The target is a bacterial GCN5-related N-acetyltransferase.

Target sequence: MISSSAEHIRIELETPELLAEKLNAFVSEHWPSGEYDRDAMAFFLSCFETGGDAAQGWYGWYAINIDAAQGARALVGAGGYFGPPDADGIVEIGYSVLPEWQRRGYATEMVNMLVAHALSFDNISKIIAHTSAENIASVNVLTSCGFNAVATFEAKSEGNLRFEYLDRNLG

Starting nanobody, numbered sequentially along the chain: QLQLVESGGGLVQAGGSMRLSCAASGSIFGLLMGWHRQAPGKQRELVAAISADSTYYDDSVKGRFTISRDNTKNTVYLQMNSLKVEDTAVYYCARLNPYDNGPSYWGQGTQVTVSS

In silico complex, binder last:
């Protein structure tokens, strides 16, 4: 995965045709898709401009597939964080895989890499994620990566789940 | 599930001020929270957002609107000053998710009407 930067986001917003060169990877004409949209990019850019170097690595990450048989690199998705750890050492993760790359294990790989990156820092106490109970694929990804569903006493609506990862070495 | 309820909307004269509130049913600490608005005949647009360390404002409201939160009350605020007729819209509080794995949560919206 490649950590996004203000330069990457400016390219996506202003000159998206240059993104493939910047990433040294194929970029599908369907990029971006889903919730990783112009509003998300505008927010991330503002966070980079405000937070400087301390913000780097705590927002979006590009997921690049390497086809060893072809030597080709392809952008398959975006994942990352919702910002730096809070005062309690908590970070939230998310992930998006382009429709044409789904169901090939990329979301699982992204989540594992995001967990490993967060755990390389001493000040992380907990990693969280949210999904709906109806999103069986996302539930399976999080469960397979060692996340546990947490009983939600705060909400009465069905179908939305909080997942937590807590390495025993942190706690 | 996190539930969001907006309040504070209504009718205000141009140049006036108004504060919107968004009460959350659970902790919003560290979450990405925001305000969107949808004017008649327009697409819903992000107006302001707040995370633990950062705020965002659309250029059309920068310097006039201020987003803030009170984690003790699980409430997000939008202070709107120097209101213009073009600020007329339904304003939605949201817990935002910039990724596809999980849902964003949206309030039902509160109407803000700015009269000339």
């Amino acid at each position: 995965m490649i950590s996004s930067s203000a330069e990457h986001i400016r390219i996506e917003l202003e000159t998206p045709e240059l993104l493939a060169e910047k990433l040294n990877a194929f970029v599908s004409e369907h990029w971006p898709s889903g919730e990783y949209d112009r509003d998300a990019m505008a927010f991330f850019l503002s966070c980079f401009e405000t937070g400087g170097d301390a913000a780097q690595g705590w927002y979006g990450w590009y997921a690049i597939n390497i086809d060893a048989a072809q030597g080709a690199r392809a952008l398959v998705g975006a994942g990352g964080y919702f910002g730096p750890p809070d005062a309690d050492g908590i970070v939230e993760i998310g992930y998006s895989v382009l429709p044409e790359w789904q169901r090939r294990g990329y979301a699982t790989e992204m989540v594992n890499m995001l967990v490993a990156h967060a755990l390389s820092f001493d000040n992380i106490s907990k990693i969280i994620a949210h999904t709906s109970a109806e999103n069986i694929a996302s539930v399976n990804v999080l469960t397979s990566c060692g996340f546990n569903a947490v009983a939600t006493f705060e909400a009465k609506s069905e179908g939305n789940l909080r997942f937590e990862y807590l390495d025993r070495n942190l706690g | 599930q996190l539930q969001l309820v907006e309040s504070g909307g209504g009718l205000v004269q141009a140049g006036g001020s108004m504060r919107l509130s968004c009460a959350a049913s659970g902790s919003i600490f560290g979450l990405l929270m925001g305000w969107h608005r949808q004017a008649p005949g327009k697409q819903r647009e992000l107006v302001a957002a707040i995370s633990a360390d950062s705020t965002y404002y659309d250029d059309s409201v920068k310097g006039r609107f201020t987003i803030s939160r009170d984690n003790t009350k699980n409430t997000v605020y939008l202070q709107m000053n120097s209101l213009k007729v073009e600020d007329t819209a339904v304003y939605y509080c949201a817990r935002l998710n910039p990724y596809d794995n999980g849902p964003s949560y949206w309030g039902q919206g509160t109407q803000v009407t700015v009269s000339s």

All structures and binding outcomes here are computational estimates, and none has been measured.

Problem: How does the starting binder respond to A49→F + Y99→Q?

Solution: The pair is predicted to be very harmful. Binder A49 in CDR2 rests against target F43, while Y99 in CDR3 lies against target G79 through F82, G94 and Y95, and hydrogen-bonds to the backbone of Y59 and Y81. The new design cannot be placed reliably on the target. Losing the ring or crowding F43 could each be responsible.

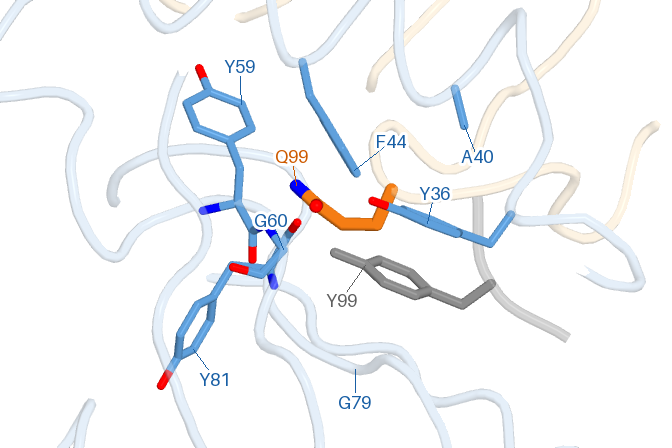
Y99→Q is overlaid on the earlier pose, with the old side chain gray, the new one orange and target residues, including Y59, G79 and Y81, blue. The close-ups each come from a single predicted structure, whose polar contacts are dashed; the discussion ignores those that don't recur across predictions.

Problem: What follows from S51→I + D100→S in the starting binder?

Solution: This design is predicted to be harmful to binding. Binder S51 in CDR2 only grazes target F43, but D100 in CDR3 hydrogen-bonds to the backbone of target E35 and uses its own backbone to hold Y95 and S96. Serine may be too short to reach E35, though without a dependable model neither substitution can be singled out.

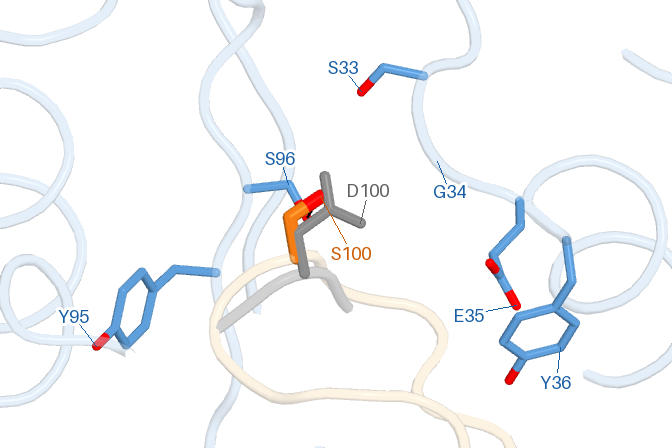
D100→S is shown with target E35, Y95 and S96.

Problem: What does A52→N do in the binder's CDR2?

Solution: It is predicted to be harmless, with no real gain, so the start remains the current lead. Alanine has no consistent partner, and asparagine only brushes target D86. Elsewhere, new hydrogen bonds to target E158 and E35 may offset contacts lost at N160 and S46.

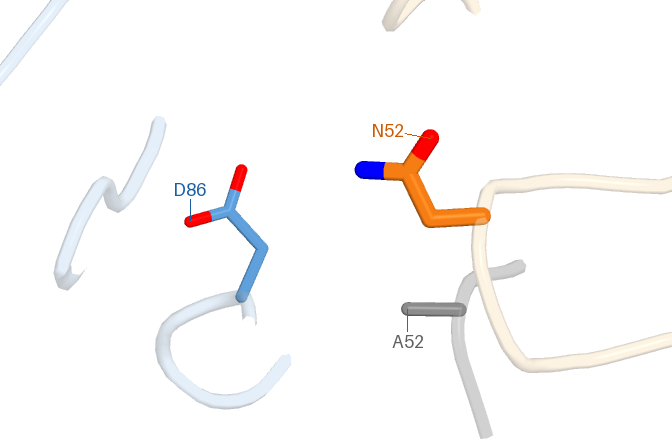
A52→N appears beside target D86.

Problem: How does the binder fare with Y99→I alone?

Solution: The substitution is predicted to be very harmful. No convincing bound arrangement emerges for it. Isoleucine is hydrophobic but has neither a flat ring to lay against target G79, G80 and G94 nor a hydroxyl for backbone hydrogen bonds, which suggests that greasiness is not enough here.

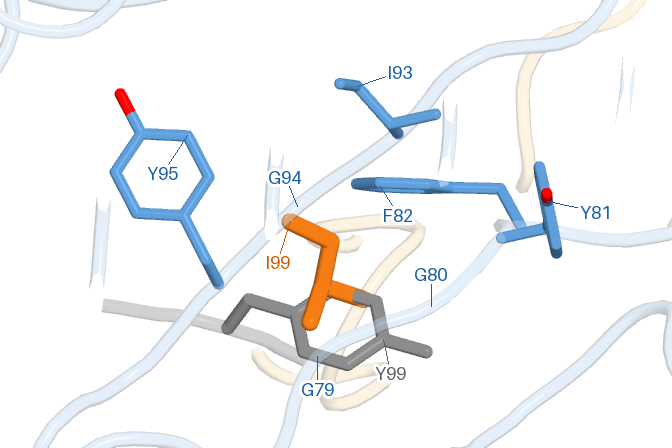
Y99→I is overlaid on the earlier pose among target G79, G80, F82 and G94.

Problem: What is the effect of L96→K in the binder's CDR3?

Solution: Lysine is predicted to be harmless but no improvement, and it is not kept. Leucine makes only glancing contact with target F82, whereas lysine forms salt bridges with target E35 and D37. Their benefit may be cancelled by the cost of pulling water off the charges, or by the accompanying shift in the hydrogen bonds of binder Y99.

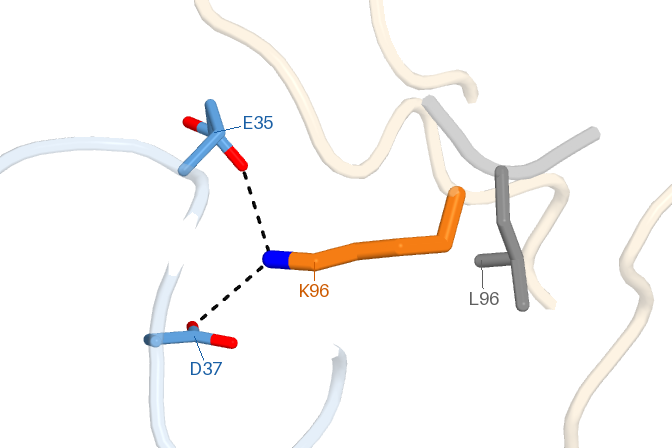
L96→K is drawn with target E35 and D37.

Problem: What happens when the binder takes S54→E + D100→E?

Solution: Together they are predicted to be harmful. In the current lead, S54 of CDR2 touches target C47, and D100 bonds to the backbone of target E35. Longer acidic side chains may fit poorly on a surface with several acids of its own, but the modelled complex is too uncertain to show which one matters.

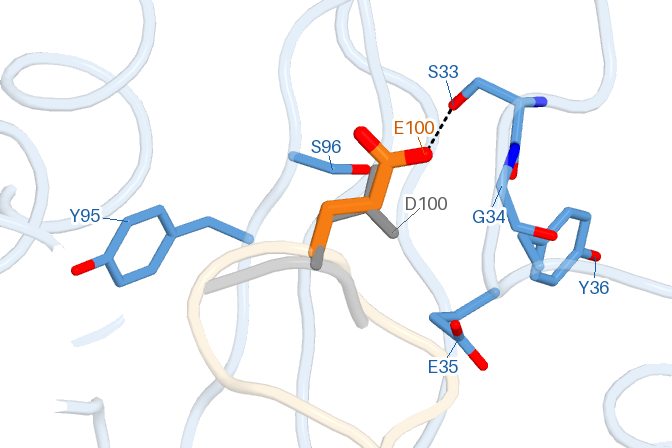
D100→E is shown near target E35, Y36 and S96.

Problem: How does D100→E + P103→Y in CDR3 compare with the current lead?

Solution: This combination is predicted to be harmful. Binder P103 originally sits against target T131 and may stiffen the loop, and the new contacts cannot be established. Sharing D100→E with the previous design makes glutamate a suspect, although neither design isolates it.

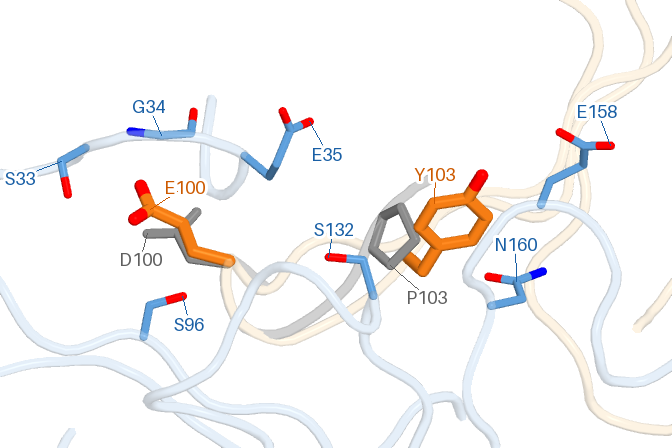
D100→E + P103→Y appears with target E35, S96, S132 and N160.

Problem: What comes of Y99→M in the binder?

Solution: Methionine is predicted to be harmful, though less so than isoleucine. Its flexible chain might recover some of tyrosine's packing around target F82 and Y95, but it cannot replace the hydroxyl. No trustworthy structure is available to check that idea.

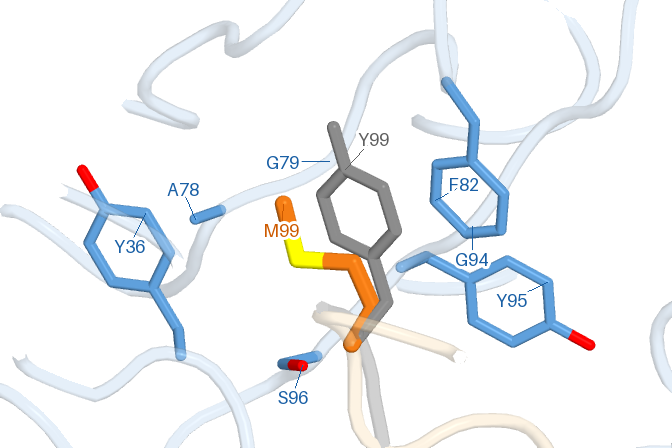
Y99→M is drawn among target G79, F82, G94 and Y95.

Problem: And what of Y99→T?

Solution: Threonine is predicted to be very harmful, and the binder's placement becomes uncertain. It keeps a hydroxyl, but on a short, branched side chain that probably cannot reach the backbone of target Y59 and Y81 or fill the space the ring leaves.

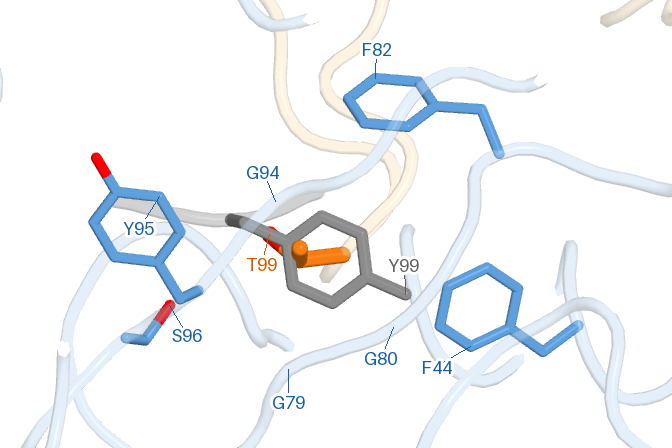
Y99→T is overlaid on the earlier pose near target F44, G79, F82 and Y95.

Problem: How does P98→F in the binder's CDR3 affect the design?

Solution: It is predicted to be helpful, and this design becomes the current lead. Proline contacts target F44 and F82. Phenylalanine keeps the main-chain hydrogen bond with target Y36 and settles against A40, F43 and F44, so the larger ring probably covers this hydrophobic helix face better. Binder L32 also gains contact with target F82, while binder N97 loses it.

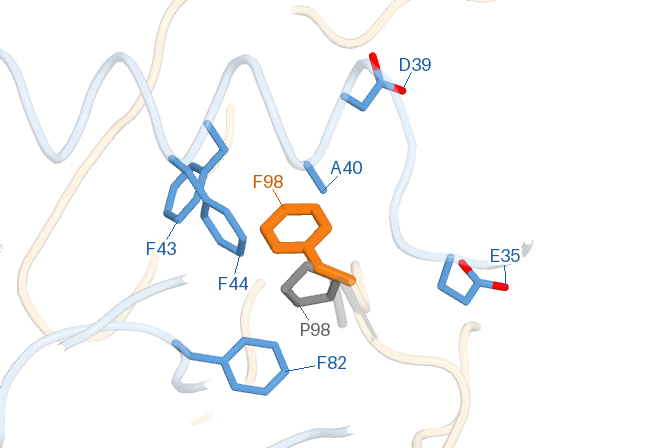
P98→F is shown with target A40, F43, F44 and F82.

Problem: With binder F98 in place, what does Y99→H + N101→M do?

Solution: The pair is predicted to be very harmful. In the current lead, Y99 nestles among target F44, G79, F82 and Y95, while the side chain of its CDR3 neighbour N101 hydrogen-bonds to the backbone of target Y95 and H130. Histidine is smaller than tyrosine, and methionine lacks asparagine's amide. Either could matter, and no reliable complex emerges to separate them.

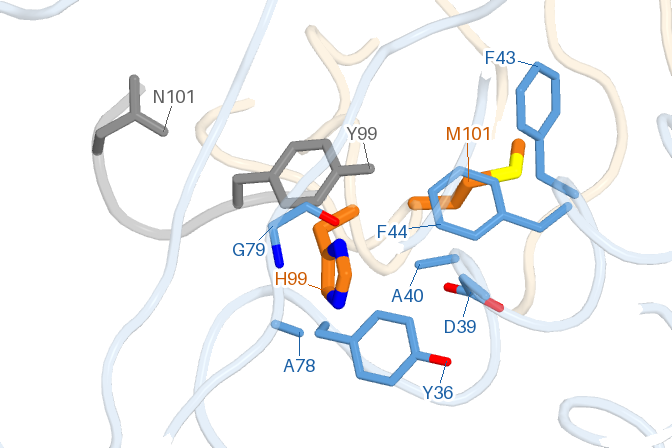
Y99→H + N101→M is overlaid on the earlier pose with target Y36, F44, A78 and G79.

Problem: How does A52→N fare in the binder that carries F98?

Solution: Here it is predicted to be helpful, and it joins the current lead. Where alanine has no lasting contact, asparagine hydrogen-bonds to the backbone of target P84 and I90 and leans on D86. Binder S51 and S54 also gain bonds to target F82 and Y59, although CDR3 gives up some backbone bonding. The same substitution is neutral alongside P98, so F98 may seat the binder in a way that brings CDR2 within reach.

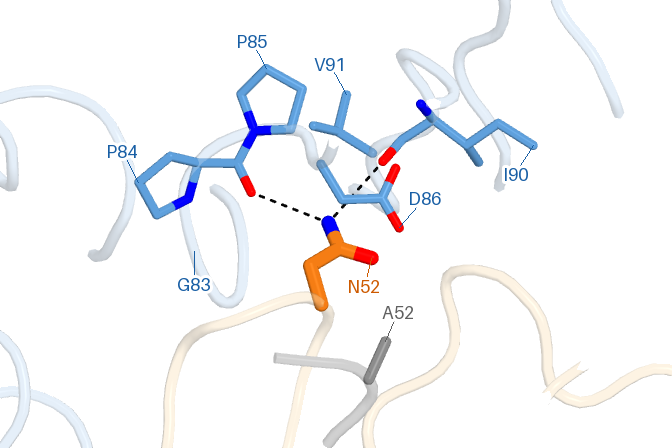
A52→N appears with target P84, D86 and I90.

Problem: What results from D53→E in the binder's CDR2?

Solution: This conservative substitution is predicted to be harmful. Aspartate only skims target D86, and glutamate only skims P84 and P85, so direct contacts explain little. The cost may lie with its binder neighbours: N52 loses its bond to target P84, and S51 and S54 lose packing against target F82 and Y59.

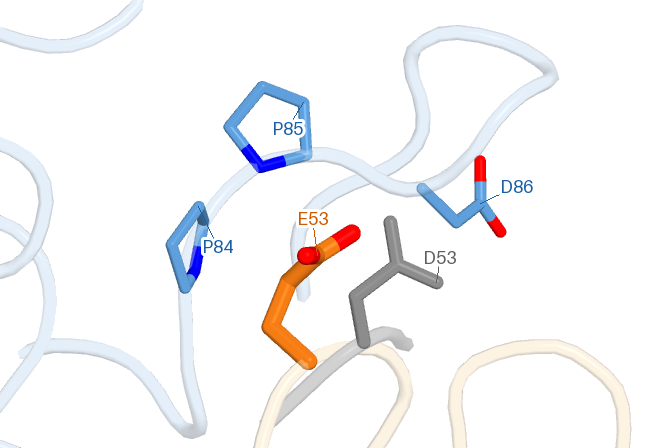
D53→E is drawn beside target P84, P85 and D86.

Problem: How does the current lead respond to N52→A + D100→E?

Solution: The change is predicted to be harmful. Alanine gives up the bonds to target P84 and I90, undoing an earlier gain. Binder E100 still bonds to the backbone of target E35 but brings its negative charge near that residue's own. Repulsion may add to the loss, though the reversal at position 52 could account for it alone.

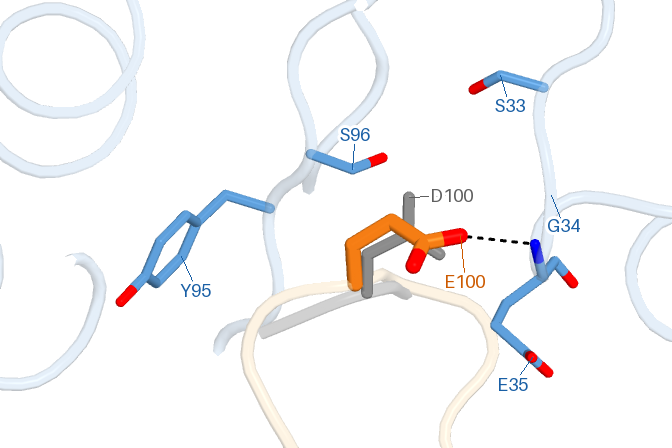
D100→E is shown with target E35, Y95 and S96.

Problem: What does F98→T do to the current lead?

Solution: It is predicted to be very harmful. Threonine retains the main-chain bond with target Y36 and touches A40 and F44, but lacks the ring's contacts with D39, F43 and F82. Binder S51 and N52 also lose bonds to target F82 and P84, supporting the idea that F98 helps position CDR2.

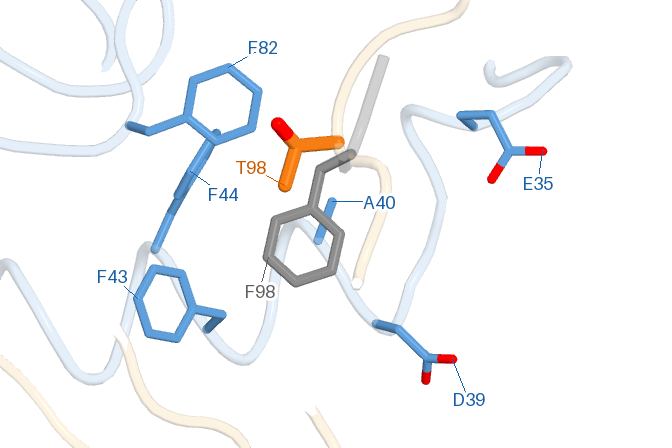
F98→T appears among target D39, A40, F43, F44 and F82.

Problem: What is the outcome of F29→L + N97→A in the binder?

Solution: The pair is predicted to be helpful, and both enter the current lead. In CDR1, leucine meets target D88 and I90 just as phenylalanine does. In CDR3, asparagine lightly touches target E35 and F82, and alanine only F82. These contacts do not explain the gain. Binder D100 recovers its main-chain bond with target Y95, which may contribute, but neither substitution can be credited alone.

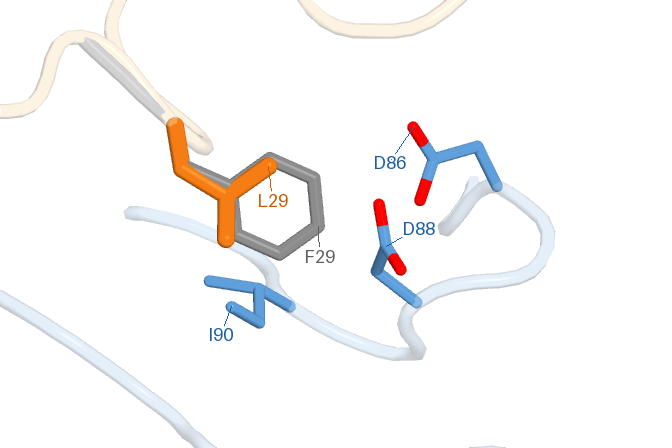
F29→L is drawn with target D86, D88 and I90.

Problem: How does S54→L in the binder's CDR2 turn out?

Solution: Leucine is predicted to be very harmful. It still touches target Y59 but cannot make serine's hydrogen bond to it. Binder N52 also loses its bond to target I90, and binder framework residue R69 its salt bridge with target D86, suggesting that the added bulk displaces the surrounding region.

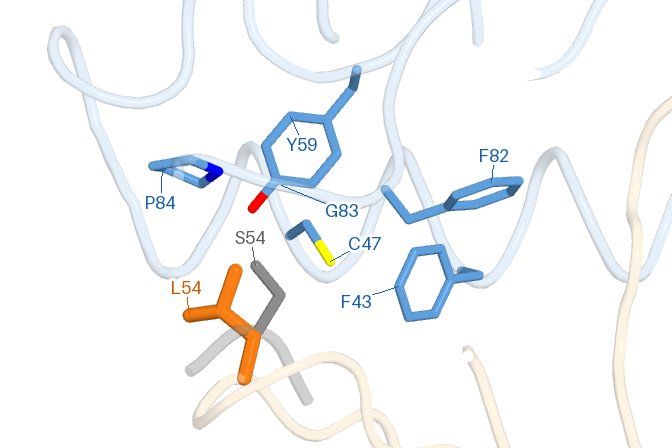
S54→L is shown near target F43, C47 and Y59.

The best design overall carries F29→L + A52→N + N97→A + P98→F and is predicted to bind far better than the start.

Final sequence: QLQLVESGGGLVQAGGSMRLSCAASGSILGLLMGWHRQAPGKQRELVAAISNDSTYYDDSVKGRFTISRDNTKNTVYLQMNSLKVEDTAVYYCARLAFYDNGPSYWGQGTQVTVSS

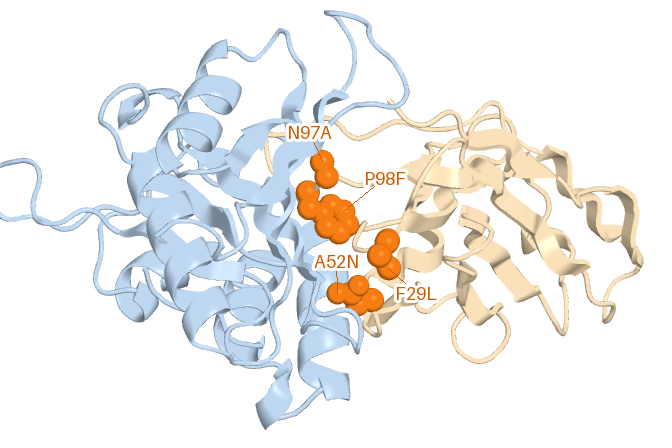
The final complex shows the target in pale blue and the binder in pale orange, with side chains that differ from the start as orange spheres.

Against this target, the predictions favor a binder with adjacent aromatic residues in CDR3. F98 covers the target helix around A40 and F43, while Y99 lays its ring against glycine-rich strands and offers its hydroxyl to the backbone. Short polar residues at binder positions 100 and 101 add hydrogen bonds around target E35, Y95 and H130, although neither position is varied alone.

In CDR2, the predictions favor compact hydrogen-bonding side chains: asparagine at 52, when F98 is present, and serine at 54, with aspartate kept at 53. Leucine at binder position 29 and alanine at 97 are favored as a pair.

The predictions argue against replacing binder Y99, shrinking F98, lengthening D53 or putting a bulky hydrophobic residue at 54, and more tentatively against glutamate at 100. New salt bridges from binder position 96 bring no predicted gain by themselves.